Side-chain replacements in a minibinder against YxlF

A tryptophan in a loop was the landmark of this site on YxlF, a putative ABC transporter ATP-binding protein from Bacillales. Together with phenylalanines and a leucine from a nearby helix, it offered a nonpolar surface to a 64-residue minibinder. All structures and binding effects described here were computed, not measured.

Target sequence: MFEATNITKHYKQKYVLDNVSLTLTDGEIVGLVGKNGAGKSTLLHILATLLQPDSGVVSLDGQTTKATLRKHIGFVPQQLALWDDLSVKENMQFFERLSWQQHDTAQLRSICESMALTAWEEPVHTLSGGMKRKLNLAIALIQKPRLLLLDEPTVGIDLKSKLDIAEALKMLAAKGTMILYISHDLDELRNVCHRIISLGDDDFYYTLLQGTTTITKL

Starting binder: FDLDESSDSESDEEVVESLISKIKAVLRSKGVSLTVFDRWVKRQKEDNNPNYKFNLIVFLRRIQ

Modelled complex:
């Protein structure tokens, strides 16, 4: 069970998050929606231990230390921070060497193939946007995360690549992975998510998504 | 390090240098060559990437 309790964050005198609480249980895919500036990325960065909240607690099965959380929480940023001159294989091997989880080369290749990323020997700079998004996700999977946090993981890519990633996320959830997913693609959210949470004072997403998917306000 | 660890008294350059030093320390402790990271840092600077500091924080998060 993942829990975030009374998360508050402000910059100078502006509250970005004010007493935000959420939980995820094993195998849940939860969508996070809200208008730009509502604090979605700020919340995700706090849950990923990239950003310290002003107050509140983040826990995974009662564990609260950053070192423990970082082992089990995978983060897929919107920015593609990949080694562009290295191949898909070499990127995966680089991050595996630094991971607490060990994989042989066939296991690393299998992670990529689970998303239909088959360009194993190709340098990253030659890849399509969809292929780069798949590698960005695959790197986060090396650590075998219990919770996966994704910041717009399918932005700007072709439909087939979006569907490949969606299927991979569903398979991870079926095996017990908890997933929190920021997207502006409402059809994708409806297809992938078990429930949706809305952040911010704007009722637009809450009103729009009522009746088709379980949605709650934070 | 996190996205908020710079204080009002620290410049972005000081924060970036601290992040680079911490990342290099982790890479050395794992016996990983600095060549790939150094080349990436050079490219970020040459490109004036506005996300450079954020990407360093993400890399440090990924390897700790």
């Amino acid at each position: 069970m993942f829990e975030a309790t009374n998360i508050t964050k402000h910059y100078k005198q502006k509250y970005v998050l004010d007493n935000v609480s959420l939980t995820l249980t094993d195998g849940e895919i939860v969508g996070l929606v809200g208008k730009n500036g509502a604090g979605k990325s700020t919340l995700l960065h706090i849950l990923a231990t990239l950003l310290q909240p002003d107050s509140g607690v983040v826990s995974l099965d009662g564990q609260t230390t950053k070192a423990t959380l970082r082992k089990h929480i995978g983060f897929v940023p919107q920015q593609l921070a990949l080694w562009d001159d290295l191949s898909v294989k070499e990127n995966m091997q680089f991050f595996e060497r630094l991971s607490w989880q060990q994989h042989d080369t066939a296991q690393l290749r299998s992670i990529c193939e689970s998303m239909a990323l088959t360009a194993w020997e190709e340098p990253v700079h030659t890849l399509s946007g969809g292929m780069k998004r798949k590698l960005n996700l695959a790197i986060a999977l090396i650590q075998k995360p219990r919770l996966l946090l994704l910041d717009e993981p399918t932005v700007g890519i072709d439909l087939k690549s979006k569907l490949d990633i969606a299927e991979a996320l569903k398979m991870l959830a079926a095996k017990g992975t908890m997933i929190l997913y920021i997207s502006h693609d409402l059809d994708e959210l409806r297809n992938v998510c078990h429930r949706i949470i809305s952040l911010g004072d704007d009722d637009f997403y809450y009103t729009l998504l009522q009746g088709t998917t379980t949605i709650t306000k934070l | 390090f996190d996205l908020d660890e710079s204080s009002d008294s620290e410049s972005d350059e000081e924060v970036v240098e601290s992040l680079i030093s911490k990342i290099k320390a982790v890479l050395r402790s794992k016996g990983v060559s600095l060549t790939v990271f150094d080349r990436w840092v050079k490219r970020q600077k040459e490109d004036n990437n506005p996300n450079y500091k954020f990407n360093l924080i993400v890399f440090l998060r990924r390897i700790q």

The binder's second and third helices met that tryptophan, Trp83, while its first helix reached target Leu98 and its N-terminal loop lay along target Leu50 and Leu51. Each trial made one replacement in the incumbent, the best design up to that point.

Trial 1 put asparagine in place of Asp4, an N-terminal loop residue that formed a salt bridge with target Lys9 and touched Leu51. Predicted binding was about the same, and the incumbent stayed. Asn4 hydrogen-bonded to target Lys9 and the Gln52 backbone, so neutral bonds may have made up for the lost charge pair.

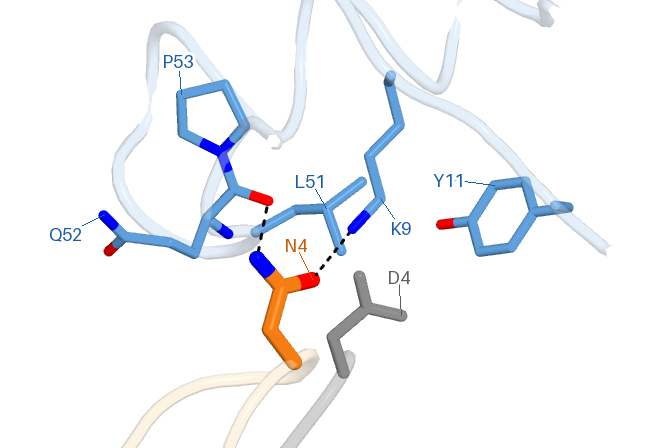
Asparagine in place of Asp4 near target Lys9, Leu51 and Gln52, with the old side chain gray, the new one orange and the target blue. In every panel, a dashed line is a polar contact in that particular model; the text counts only contacts that most of the models share.

Trial 2 tried leucine in place of Lys30, which rested against target Leu98 from the first helix. This was a poorer predicted binder and was dropped. Leu30 only grazed Leu98, and binder Arg61 lost hydrogen bonds to target Thr49 and the Arg70 backbone. Lysine's long chain may have reached a surface that the shorter, branched leucine could not cover.

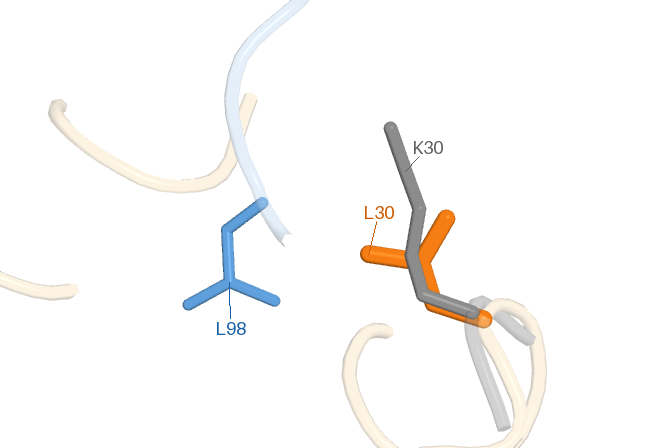
Leucine in place of Lys30, beside target Leu98.

Trial 3 introduced lysine in place of Ser21, a first-helix residue with no lasting target contact. The prediction hardly moved, and serine stayed. Lys21 found no partner either, which probably explains why the added charge mattered little.

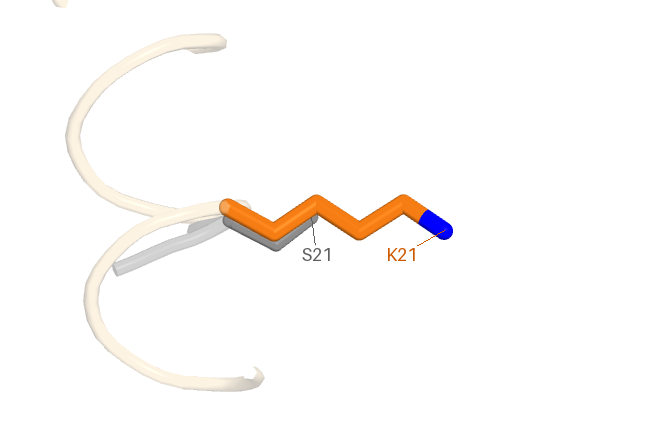
Lysine in place of Ser21, with no target residue close enough to draw.

Trial 4 put glutamine in place of Arg62, which hydrogen-bonded from the third helix to target Asn136 and the Ala81 backbone. The variant was predicted to bind more tightly and became the incumbent. Gln62 gave up both bonds and lay against target Phe95. Among other shifts, binder Val58 met target Leu50 and binder Lys30 bonded to the target's Leu98 backbone. Burying a charge is costly, so a smaller, neutral side chain may have suited these partly nonpolar surroundings better.

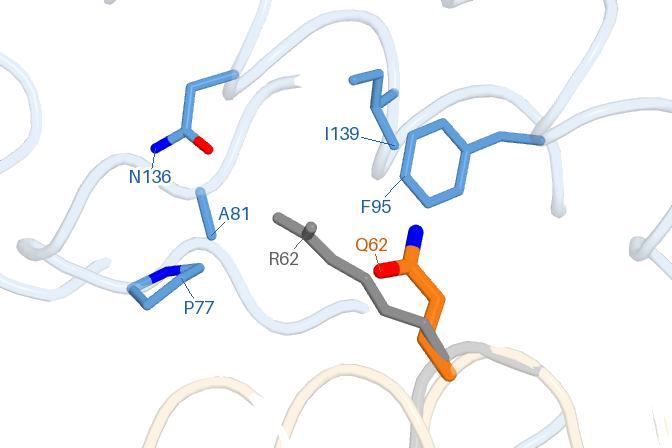
Glutamine in place of Arg62, among target Ala81, Phe95 and Asn136.

Trial 5 tested tyrosine in place of Ser7, a loop residue without a regular target partner. Predicted binding was essentially unchanged, so the incumbent stood. The ring made no persistent contact, suggesting that extra bulk had little to work with here.

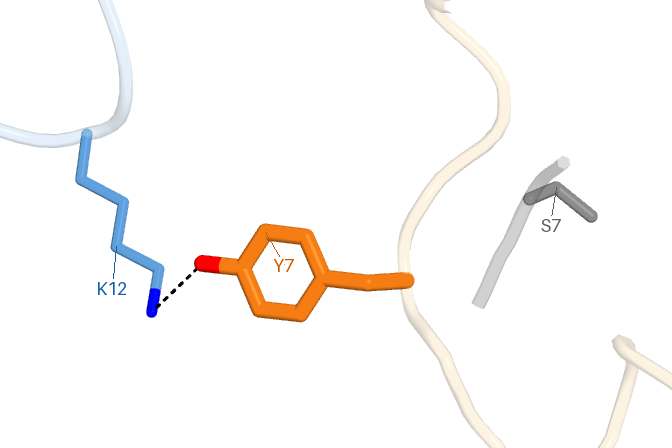
Tyrosine in place of Ser7 near target Lys12, with the old binder overlaid on the new pose.

Trial 6 placed proline in place of Val36, which touched target Trp83 and Leu86 from the second helix. The replacement was expected neither to help nor to hurt, and was not kept. Pro36 retained both contacts and added target Phe94, although contacts elsewhere, including two with target Leu98, disappeared. Proline is often tolerated near the start of a helix, and the gains and losses may have cancelled.

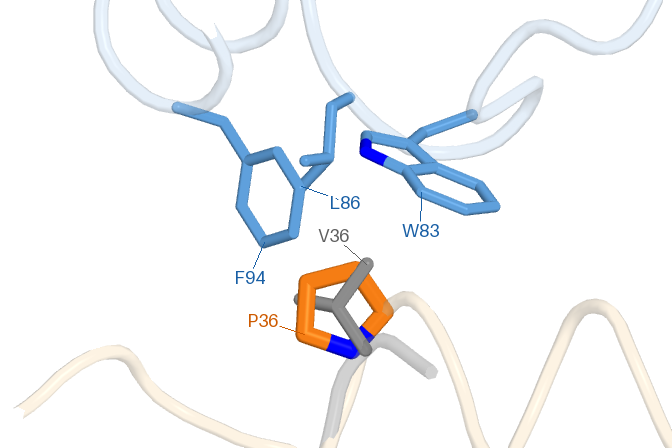
Proline in place of Val36, with target Trp83, Leu86 and Phe94.

Trial 7 used isoleucine in place of Leu27, a first-helix neighbour of target Leu98. It was predicted to stabilize the complex and was carried forward alongside Gln62. Ile27 still touched Leu98, while the backbone of binder Val36 gained a hydrogen bond to target Trp83. The different branching may have adjusted how the helices sat, but the local contacts did not explain the gain.

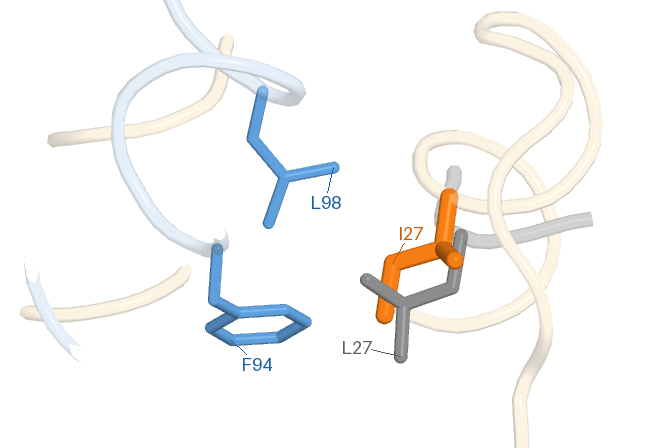
Isoleucine in place of Leu27, next to target Phe94 and Leu98.

Trial 8 put alanine in place of Glu5, a loop residue with no sustained hold on the target. Predicted binding stayed level, and glutamate was retained. Ala5 was equally unengaged, so the charge there appeared dispensable.

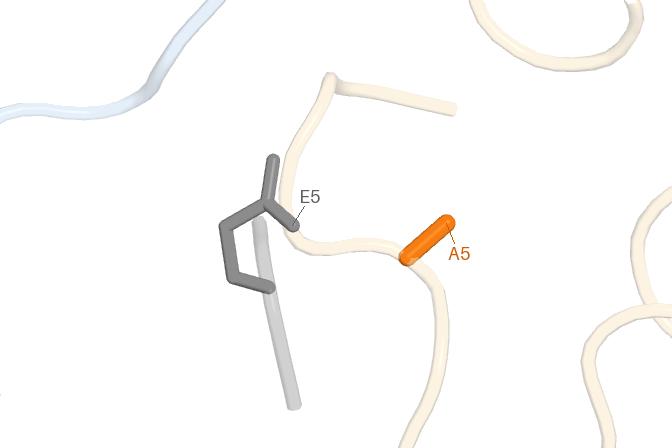
Alanine in place of Glu5, with the old binder overlaid on the new pose and no target residue within drawing range.

Trial 9 returned to tyrosine in place of Ser7, still without a target partner, now in the incumbent carrying Ile27. Again the predicted effect was negligible, and serine stayed. Tyr7 formed no lasting contact in this background either.

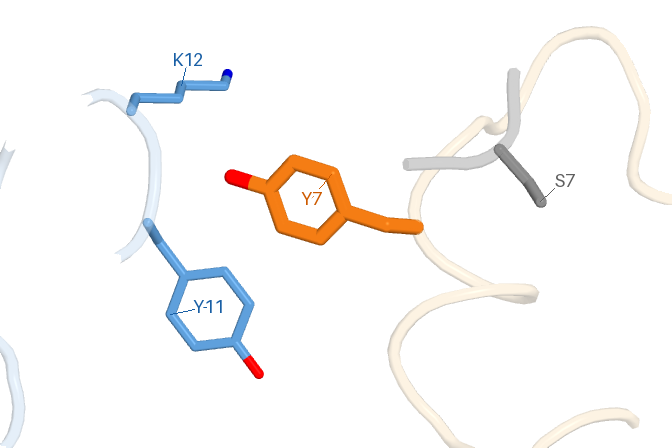
Tyrosine in place of Ser7, near target Tyr11 and Lys12.

Trial 10 tried leucine in place of Phe59, whose ring extended from the third helix to target Trp83, Phe94, Phe95 and Leu98. The variant was predicted to bind more weakly and was set aside. Leu59 reached only Trp83 and Phe95, and binder Val36 lost its backbone bond to the target. The broad aromatic ring probably spanned this patch in a way leucine could not.

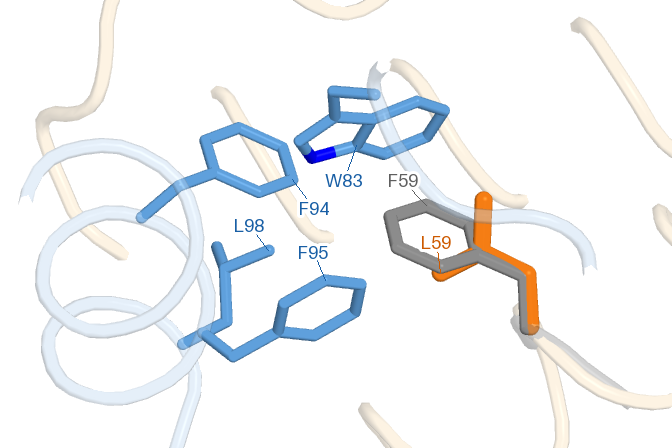
Leucine in place of Phe59, among target Trp83, Phe94, Phe95 and Leu98.

Trial 11 introduced valine in place of Leu3, a loop residue that touched target His45 and Leu50 and shared a backbone hydrogen bond with the latter. It was about as good a predicted binder as the incumbent, which stayed. Val3 had no dependable target contact, and binder Phe54 lost touch with target Pro77. The contacts did not explain why these losses cost so little.

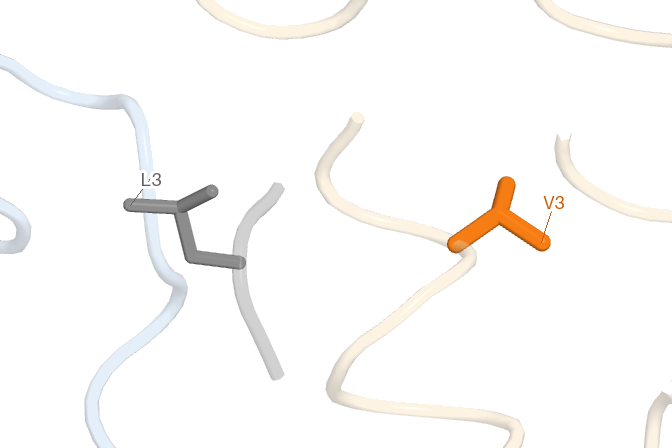
Valine in place of Leu3, with the old binder overlaid on the new pose and no target residue near enough to show.

Trial 12 put glutamate in place of Arg61. From the third helix, this arginine hydrogen-bonded to the backbones of target Ala48 and Ile73 and lay against target Leu50 and Arg70, close to the latter's positive charge. The replacement was predicted to destabilize the complex greatly and was rejected. Glu61 bonded to target His45 and touched Leu50 and Phe75, but made no salt bridge with Arg70. Both backbone bonds vanished, as did several contacts of the binder's N-terminal loop. Backbone carbonyls need hydrogen-bond donors, which a carboxylate lacks, and that loss probably outweighed any relief from repulsion.

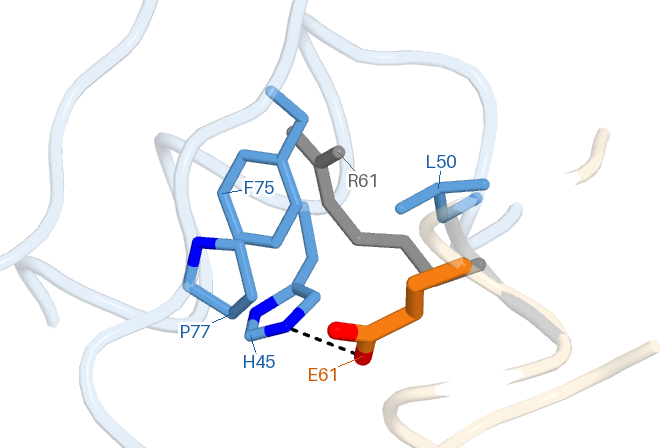
Glutamate in place of Arg61 near target His45, Leu50 and Phe75, with the old binder overlaid on the new pose.

Trial 13 tested asparagine in place of Asp8, a loop residue that made no consistent target contact. There was little change in predicted binding, and the incumbent remained. Asn8 also went unpartnered, suggesting that this charge contributed little.

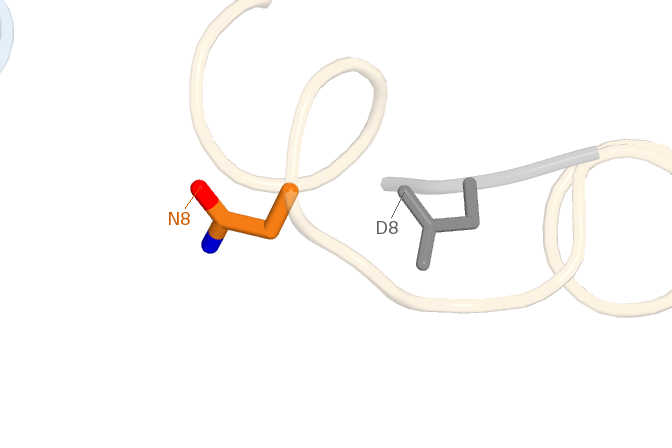
Asparagine in place of Asp8, with the old binder overlaid on the new pose and no target residue close enough to appear.

Trial 14 used threonine in place of Asn51, which touched and hydrogen-bonded to target Gln79 from the loop before the third helix. The two designs were predicted to bind about equally, so asparagine stayed. Thr51 reproduced both interactions, its hydroxyl apparently serving as well as the amide.

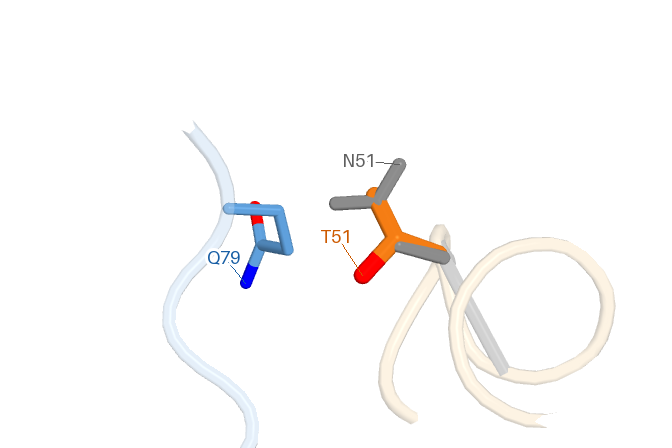
Threonine in place of Asn51, beside target Gln79.

Trial 15 put leucine in place of Arg61, the residue bonded to the target's Ala48 and Ile73 backbones and resting on its Leu50 and Arg70. This was a far poorer predicted binder and was discarded. Leu61 still touched Leu50 and Arg70 but could make neither hydrogen bond. Together with the glutamate result, this suggested that the position needed arginine's reach and donor groups, and that nonpolar contact alone was insufficient.

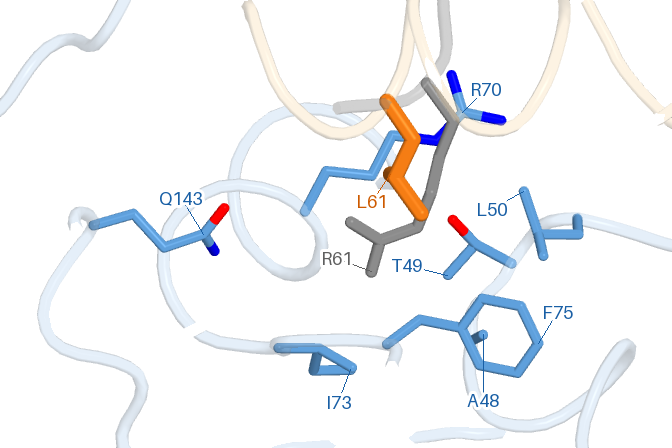
Leucine in place of Arg61, among target Ala48, Leu50, Arg70 and Ile73.

The best design overall carried glutamine in place of Arg62 and isoleucine in place of Leu27. It was a far better predicted binder than the start, with a confidently modelled interface.

Final binder: FDLDESSDSESDEEVVESLISKIKAVIRSKGVSLTVFDRWVKRQKEDNNPNYKFNLIVFLRQIQ

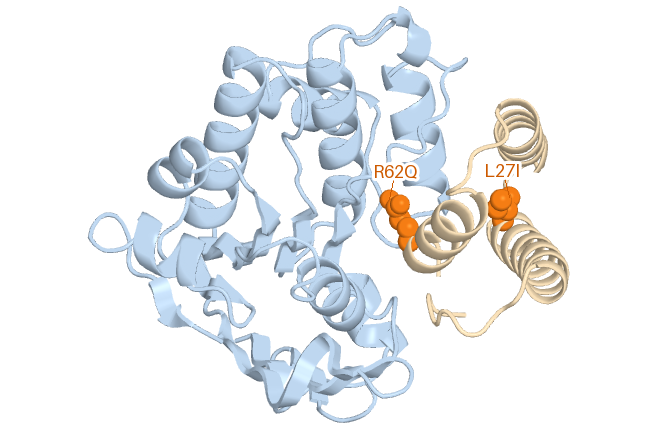
The final complex, with the target pale blue, the binder pale orange and the changed side chains, Ile27 and Gln62, as orange spheres.

The predictions favored a binder anchored by its third helix. Arginine at position 61 supplied hydrogen bonds to the target backbone despite a like charge nearby, and phenylalanine at 59 covered target Trp83, Phe94, Phe95 and Leu98. Neutral glutamine was preferred to arginine at 62. Beside target Leu98, isoleucine at 27 and lysine at 30 were each preferred to leucine. Binder Val32, Trp40, Phe54, Val58 and Ile63 added nonpolar contacts, and binder Arg43 paired with target Asp85, though none of these was varied.

Position 36 accepted valine or proline, position 51 accepted either small polar residue tried, and replacements in the N-terminal loop made little predicted difference. The changes to avoid, according to the predictions, were shrinking the ring at 59 to leucine, putting leucine at 30 and, above all, removing the hydrogen-bond donors at 61.